The target is an RNA polymerase sigma-70 region 4 domain-containing protein from Bacteria candidate phyla.

Target sequence: MAKKWSEEDMGFLRNNFLYRSNGELAKHFGVTRKSIETKLRRMGLKRGDKLPRNRVETRKRLSAAQEQRLRKQAIKLLEAGLKSISIGKKKEAKWQLARVIREYPDIVDIASVAREYMQRLKTE

Starting nanobody, numbered sequentially along the chain: EVQLVESGGGLVQAGESLRLSCAASGSISSIIEMGWYRQPPGKQREGVAAIIADGYPFYAESVKGRFAISKANAKNTVYLQMNSLRPEDTAVYYCKVLNPIFLYWGQGTQVTVSS

Predicted structure:
């Protein structure tokens, strides 16, 4: 039986489709990757060629255990960078944030936050 | 699952103040960072203010000295105090939260500042 998509479900898709692979979204809703692909297409949600669409699809090739392990590592490094900011160590912070971006590109939400703080540091 | 509920938007005159709130429903064990973004009419979404876990704040240059971000950890809530509002502050304001599980966006709240 096909899934009935609530407004809450569609809101979740709008807010997360750029940050999560179709495999991750499918797991969240208990549906197939194809179901997610079809629903995103019907909603007109596109990941674009110049954005991390390929990185999002590459992320779906990681196992759940591998992604969880990489996510924990990326978070730890991001938190270290944010801590360095708060104690006035801007050079350390920039290096730590750059490492998040370079070493964890497939953890898209964490890498995107690292880029935001990198930009904030350039303007301070 | 976490939902963000924004409140406190509205219509005000230039020079007045508003306080936006962003409350996280559900279980948030830790917040890595939280922020406010705005999308002015016909423009791209831009960062306004952010706060990291230990309370260190960031501000866009255009709002420094007028806006203050704060958080109430016990309530999983972030606030944006907006003073000395100007017509160019007119925008839909969005809350964003990063925790270890997901990055969450609020639905947005309209702030309109008339001259």
């Amino acid at each position: 039986m096909a899934k009935k998509w609530s407004e809450e479900d569609m809101g979740f898709l709008r807010n997360n489709f750029l940050y999560r692979s179709n495999g991750e979204l499918a797991k969240h809703f208990g549906v197939t990757r194809k179901s997610i692909e079809t629903k995103l297409r019907r909603m007109g949600l596109k990941r674009g060629d110049k954005l991390p669409r390929n990185r999002v699809e590459t992320r779906k090739r990681l196992s759940a255990a591998q992604e969880q392990r990489l996510r924990k590592q990326a978070i730890k490094l991001l938190e270290a960078g944010l801590k360095s900011i708060s104690i006035g160590k801007k050079k350390e912070a920039k290096w730590q944030l750059a490492r998040v971006i370079r070493e964890y590109p497939d953890i898209v939400d964490i890498a995107s936050v690292a880029r935001e703080y990198m930009q904030r540091l350039k303007t301070e | 699952e976490v939902q963000l509920v924004e409140s406190g938007g509205g219509l005000v005159q230039a020079g007045e103040s508003l306080r936006l709130s962003c409350a996280a429903s559900g279980s948030i064990s830790s917040i890595i960072e939280m922020g406010w973004y705005r999308q002015p009419p016909g423009k791209q979404r831009e960062g306004v203010a952010a706060i990291i876990a230990d309370g260190y704040p960031f501000y866009a240059e255009s709002v420094k000295g007028r806006f203050a971000i704060s958080k109430a950890n016990a309530k999983n809530t972030v606030y944006l105090q907006m003073n000395s509002l100007r017509p160019e502050d007119t925008a839909v304001y969005y809350c964003k939260v990063l925790n270890p599980i997901f990055l969450y966006w609020g639905q947005g709240t309209q702030v309109t500042v008339s001259s």

All structures and outcomes here are computed predictions, and none has been confirmed by experiment.

## Mutant 1: I32Q and E33I

With I32Q and E33I in CDR1, computed binding goes down sharply. Binder I32 lies against target I75 and E79, and glutamine keeps only I75. Binder E33 contacts target V113 and hydrogen bonds to Y117, whereas isoleucine meets L78 and L82 instead. The pose shifts, breaking the hydrogen bonds from binder Y37 to target R120 and from binder D54 to target S86. The new hydrophobic contacts apparently do not repay those losses.

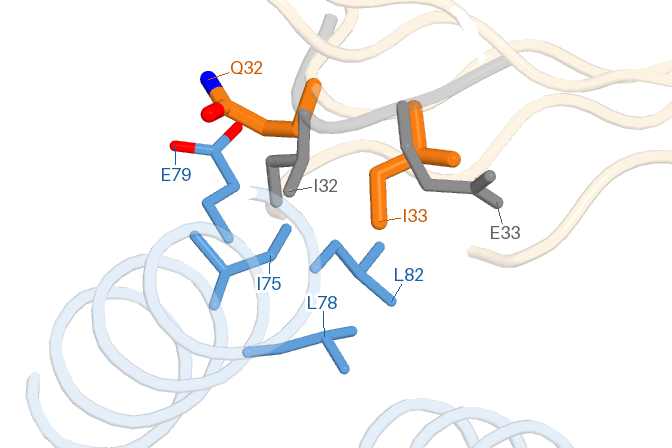
I32Q and E33I near target I75, L78, E79 and L82, with the parent overlaid on the new pose, old side chains in gray, new ones in orange and target residues in blue. The close-ups each come from a single predicted structure, whose polar contacts are dashed; some don't hold up in repeat predictions, and the text doesn't count them.

## Mutant 2: D54S and L98P

D54S in CDR2 and L98P in CDR3 make the modelled interface deteriorate severely. In the parent sequence, D54 hydrogen bonds to target S86 and L98 rests on target I110 and V113. The mutant cannot be placed reliably. Proline removes a branched hydrophobic side chain and constrains the backbone, a plausible cause, although the shorter serine may contribute.

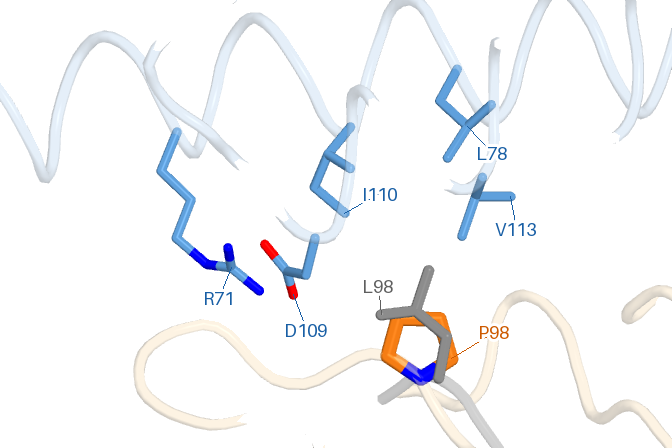
L98P with target R71, L78, D109, I110 and V113.

## Mutant 3: F102V and L103A

Computed binding goes down steeply with F102V and L103A in CDR3. Binder F102 sits against target F12 and R20, while binder L103 only grazes target N16, D109 and V113. Shrinking both leaves no dependable pose, perhaps because the loop gives up too much nonpolar surface at once.

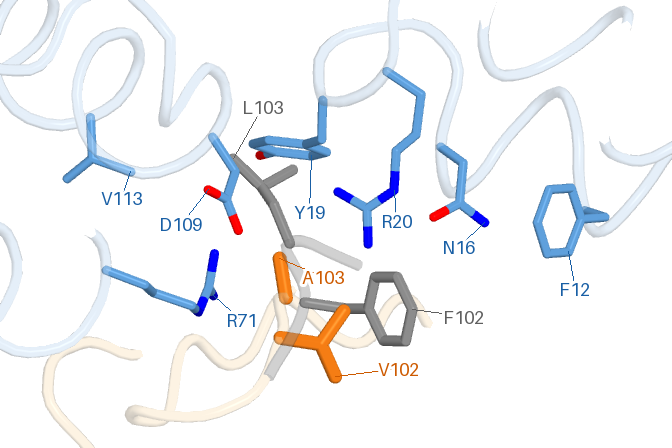
F102V and L103A among target F12, N16, R20, D109 and V113.

## Mutant 4: I32L, Y56V and I101N

This mutant changes each CDR, with I32L, Y56V and I101N, and the modelled interface improves. L32 keeps target E79 but releases I75. V56 only brushes target S86, where tyrosine covered I85 and S86. N101 gives up backbone hydrogen bonds to target R20 and R71 and lies loosely by Q68, R71, K72 and I75, a mostly polar patch that may suit an amide.

Since each substituted residue loses contact, the benefit may come from the shifted pose. Binder E33 gains target L82, binder I52 gains target S86, and binder L98 trades target I110 for I75. All three substitutions enter the parent sequence, their separate contributions unknown.

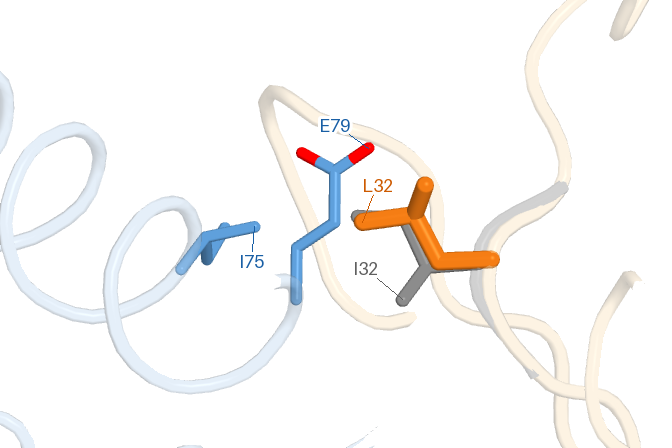
I32L beside target I75 and E79, with the parent overlaid on the new pose.

## Mutant 5: L98A, N99D and F102R

L98A, N99D and F102R in CDR3 send computed binding far down. In the parent sequence, L98 contacts target I75 and L78, N99 skims target I75, and F102 now leans on target Q68 and R71. No trustworthy pose emerges for the mutant. Trimming the leucine probably costs hydrophobic contact, and the new arginine may be repelled by target R71.

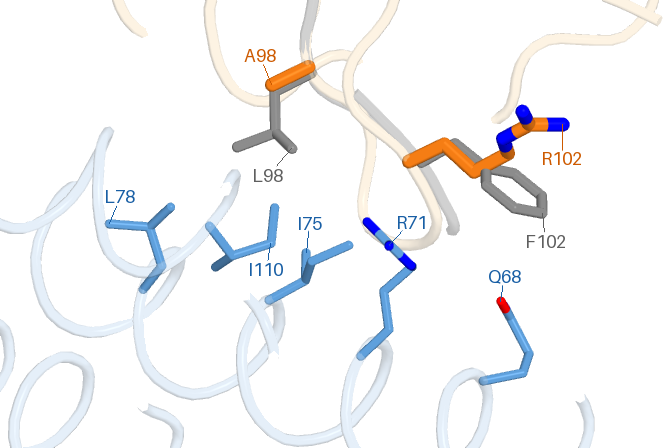
L98A and F102R near target Q68, R71, I75 and L78, with the mutant overlaid on the parent's pose.

## Mutant 6: E33A, D54I and F102G

The modelled interface deteriorates with E33A, D54I and F102G. A33 loses the hydrogen bond to target Y117, and I54 still touches target S86 but loses its hydrogen bond there. G102 largely withdraws from target Q68 and R71. As the pose moves, binder L103 reaches target Y19 and binder W105 reaches target N15 and L18. The lost polar bonds may outweigh these gains, but this mutant cannot single out a cause.

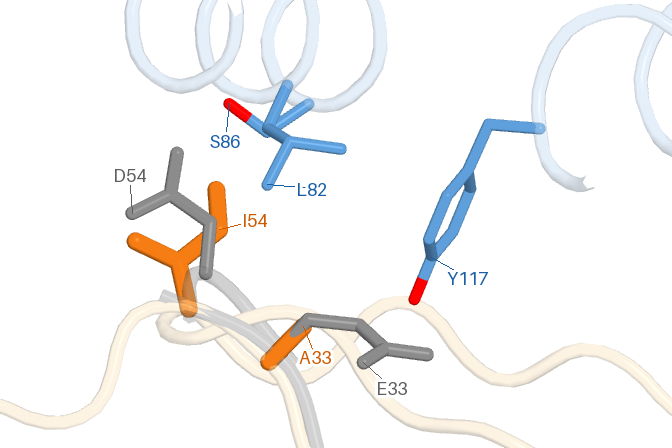
E33A and D54I with target L82, S86 and Y117, the parent overlaid on the new pose.

## Mutant 7: L32I and N101R

Pairing the reversion L32I with N101R makes computed binding go down. I32 regains target I75, and R101 forms a backbone hydrogen bond to target R71. Meanwhile, binder L98 slides from target I75 and L78 back to I110 and V113. Both substituted residues gain contact, yet the binder seems to return toward its less favorable starting arrangement.

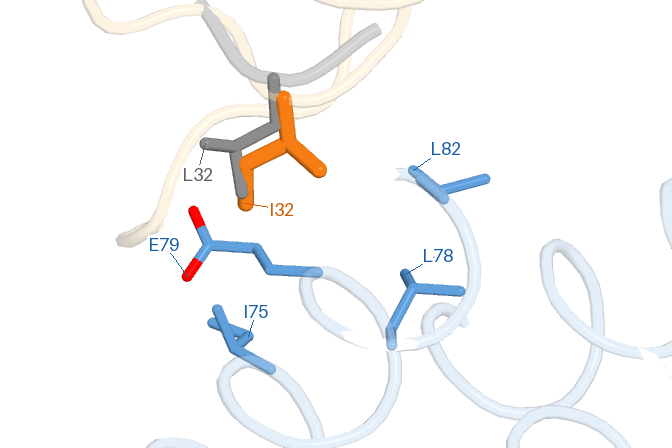
L32I near target I75, L78, E79 and L82, with the parent overlaid on the new pose.

## Mutant 8: F102G

With F102G alone, computed binding goes up. The ring lay against target Q68 and R71, whereas glycine only skirts R71 and I75. The binder resettles, bringing its framework R45 onto target F17 and L18 and its L103 onto target Y19, while its E33 leaves target L82. Removing the ring, or freeing the backbone, probably permits this broader fit.

F102G joins the parent sequence. Its benefit suggests that the loss in mutant 6 comes from E33A, D54I or their combination.

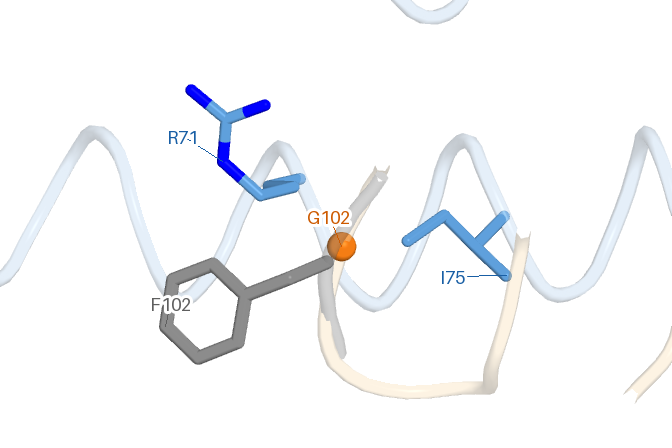
F102G beside target R71 and I75, with the parent overlaid on the new pose.

## Mutant 9: L98G and P100L

Under L98G and P100L, the modelled interface deteriorates drastically. Glycine removes the side chain that meets target I75 and L78, and leucine adds bulk where proline lightly touched target K72 and I75. The mutant's placement is too uncertain to interpret. As with proline and alanine at position 98, losing the leucine is a likely cause, though other substitutions accompany it each time.

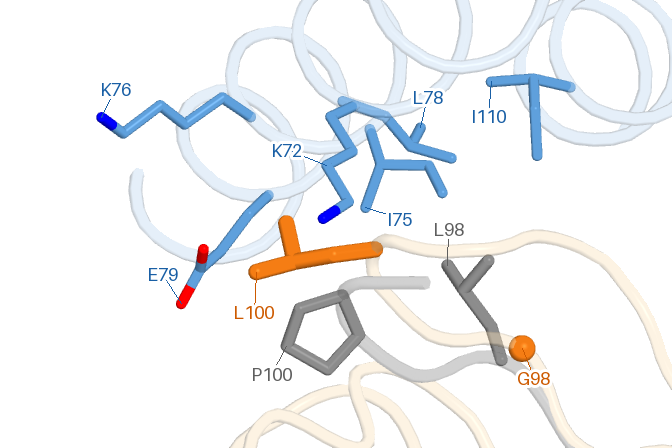
L98G and P100L near target K72, I75 and L78, with the mutant overlaid on the parent's pose.

## Mutant 10: N101D

N101D leaves computed binding essentially unchanged. Aspartate turns a loose contact into a salt bridge with target K72 and a backbone hydrogen bond to Q68, while binder W105 loses target R14. That loss, or the cost of taking charged groups out of water, may cancel the gain. The parent sequence keeps N101.

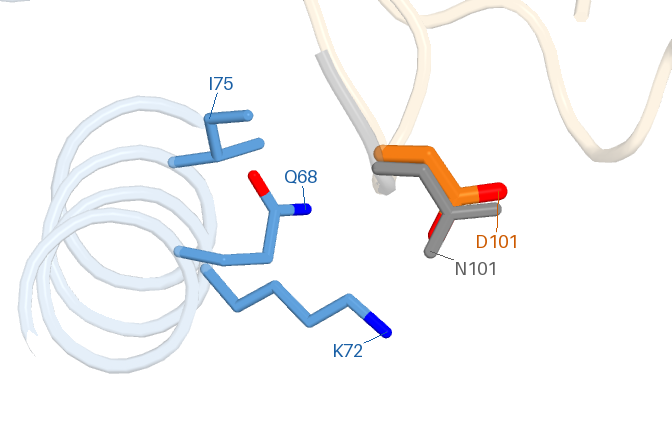
N101D with target Q68, K72 and I75.

## Mutant 11: E33A and P100G

With E33A and P100G, the modelled interface improves. A33 gives up the hydrogen bond to target Y117 and only brushes L82 and Y117. G100, like proline, makes little contact. Elsewhere, binder Y37 recovers its hydrogen bond to target R120 and binder F58 gains target I85 and E124, although binder L98 leaves target I75. A smaller side chain and a more flexible CDR3 may let these aromatics settle closer.

Both substitutions pass into the parent sequence. D54I becomes the leading suspect in mutant 6, though it is not tested alone.

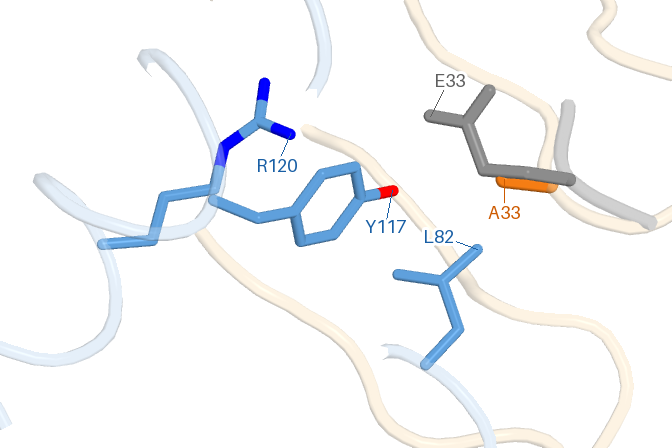
E33A near target L82, Y117 and R120.

## Mutant 12: G100S, L103N and Y104H

Computed binding goes down heavily with G100S, L103N and Y104H in CDR3. S100 grazes target I75, as glycine does. L103 spans target Y19, D109 and V113, whereas asparagine offers just a hydrogen bond to the D109 backbone. H104 loosens the contact with target N15. Binder R45 also loses target L18, and binder W105 its hydrogen bond to target Y19, suggesting that the leucine and tyrosine help seat the neighboring framework.

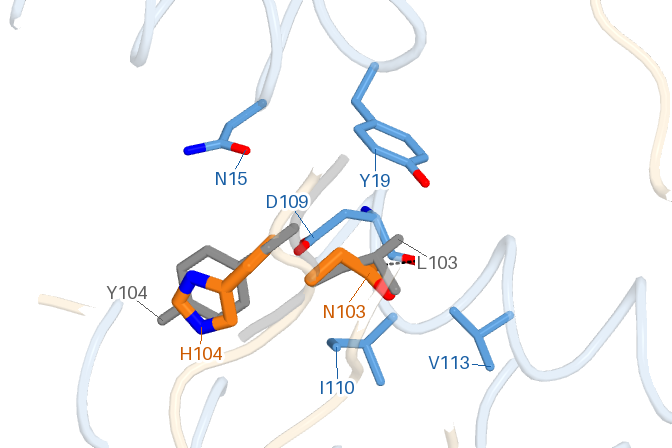
L103N and Y104H with target N15, Y19, D109 and V113.

## Mutant 13: F58L, K96I and N101S

F58L in CDR2, with K96I and N101S in CDR3, makes the modelled interface deteriorate greatly. The F58 ring covers target I85, Y117, R120 and E124, of which leucine retains only Y117. I96 cannot replace the lysine's salt bridge to target E116, and S101 stays peripheral. The pose shifts, and binder Y37 loses its bond to target R120. The missing ring and charge are both plausible causes.

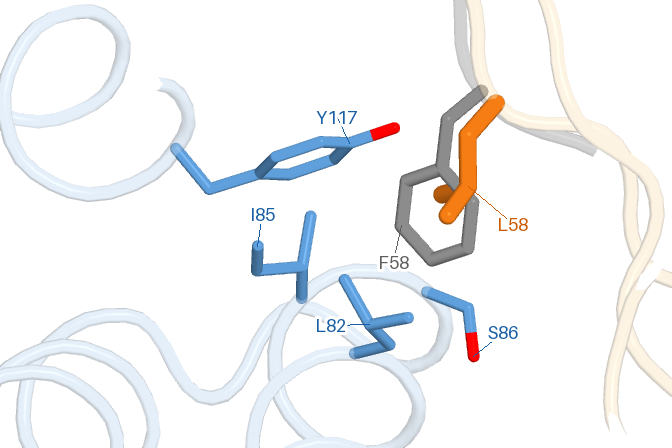
F58L near target L82, I85, S86 and Y117, with the parent overlaid on the new pose.

## Mutant 14: K96T, G100R and L103K

K96T, G100R and L103K drive computed binding down by a wide margin. T96 loses the salt bridge to target E116. K103 takes it over, keeping target V113 but leaving Y19 and D109, and R100 adds a bridge to target E79. Hydrogen bonds from binder Y37 to target R120 and binder W105 to target Y19 disappear. New charge pairs seem a poor exchange for the fit that K96 and L103 provide.

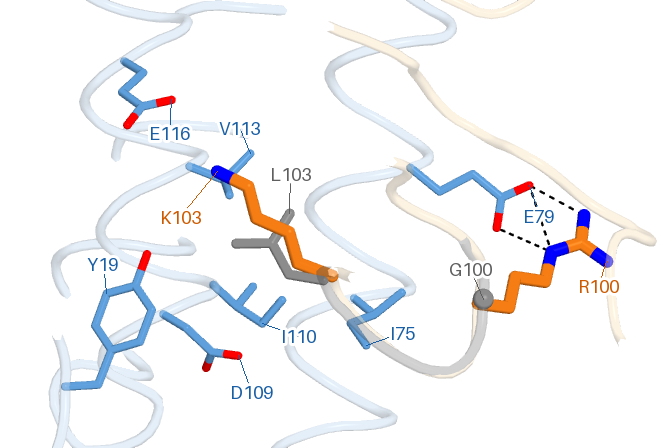
G100R and L103K among target Y19, E79, D109, V113 and E116.

## Mutant 15: I52M, F58L and N101D

The modelled interface deteriorates sharply with I52M, F58L and N101D. M52 keeps target L82 and Y117 but loses I85 and S86, while L58 keeps target Y117 and R120 but loses I85 and E124. D101 forms no salt bridge here, and the shifted pose takes binder R45 off target F17 and L18. Since N101D alone is neutral in an earlier parent, the CDR2 substitutions are the likelier cause.

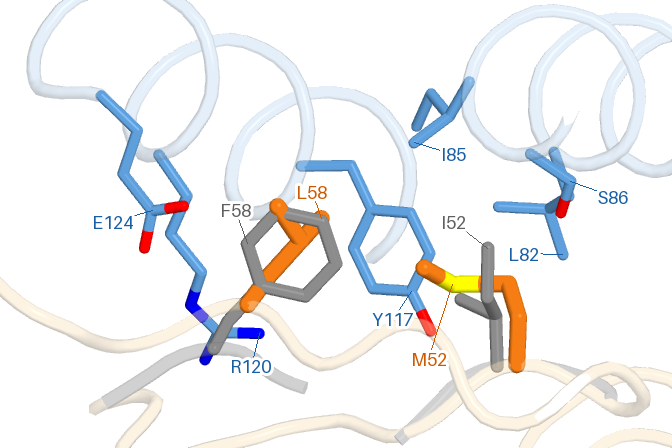
I52M and F58L with target L82, I85, S86, Y117, R120 and E124.

## Mutant 16: K96N, L98F and N101R

With K96N, L98F and N101R, computed binding goes far down. F98 extends the leucine's contact with target L78 to I75, E79 and L82, but N96 forfeits the salt bridge to target E116, and R101 scarcely reaches target I75. Binder Y37 and D54 lose their hydrogen bonds to target R120 and S86, respectively. The extra packing apparently cannot offset these losses, and the larger ring may itself disturb the fit.

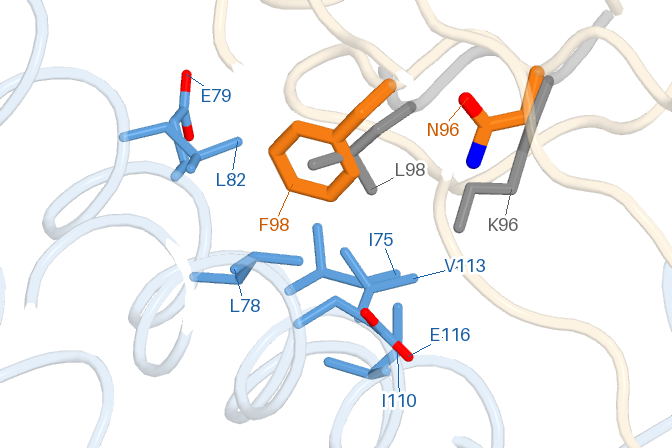
K96N and L98F near target I75, L78, E79, L82 and E116.

## Mutant 17: I28V, I52L and G100S

I28V, I52L and G100S cause the modelled interface to deteriorate severely. Position 28 in CDR1 makes no consistent contact with either side chain, and S100 stays marginal at target I75. L52 keeps target L82, I85 and Y117 but loses S86, and binder Y104 leaves target N15. These small contact changes do not explain so large a drop. Isoleucine's shape or glycine's backbone freedom may matter.

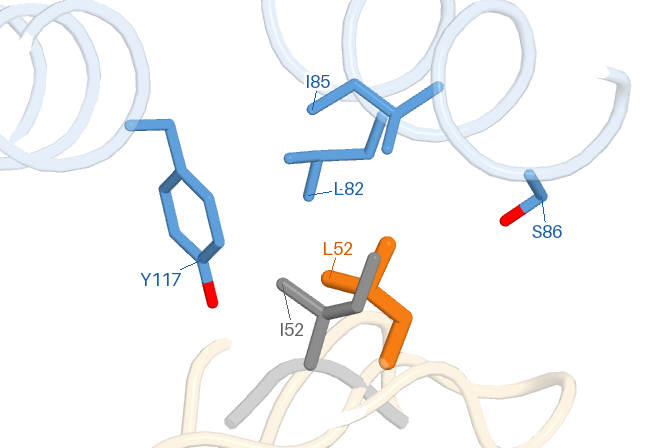
I52L beside target L82, I85, S86 and Y117.

## What the predictions favor

The best design is mutant 11, which carries I32L, E33A, Y56V, P100G, I101N and F102G and has far better computed binding than the starting nanobody.

Final sequence: EVQLVESGGGLVQAGESLRLSCAASGSISSILAMGWYRQPPGKQREGVAAIIADGVPFYAESVKGRFAISKANAKNTVYLQMNSLRPEDTAVYYCKVLNGNGLYWGQGTQVTVSS

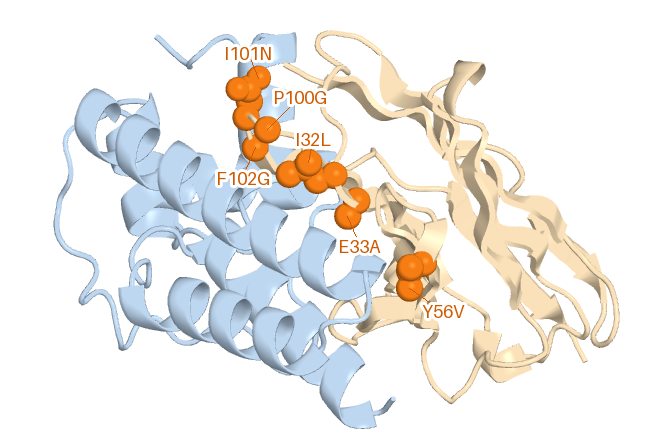
The final complex, with the target in pale blue, the binder in pale orange and side chains that differ from the start as orange spheres.

The predictions favor a binder that spreads CDR2, CDR3 and framework contacts across the target. In CDR2, they favor a beta-branched hydrophobe, I52, against target L82, I85, S86 and Y117, and an aromatic ring, F58, over target I85, Y117, R120 and E124. Binder D54 supplies a hydrogen bond acceptor for target S86. Target E116 pairs with the positive charge of binder K96, and binder Y37 hydrogen bonds to target E116 and R120.

In CDR3, leucine is preferred at 98, against target L78, and at 103, against target Y19, D109 and V113. Binder R45, Y104 and W105 together cover target N15, F17, L18 and Y19, and binder L32 meets target E79. Most of these preferences are inferred from combined substitutions, and the framework's role from contacts alone.

Smaller residues are favored at binder positions 33, 56, 100 and 102, although only F102G shows its benefit in isolation. Position 101 accepts asparagine or aspartate in the one direct comparison. The predictions argue against removing the charge at 96, shrinking 98, making 103 polar or reshaping 52 and 58, even conservatively. They also discourage adding a salt bridge or local packing at the expense of contacts elsewhere in the modelled interface.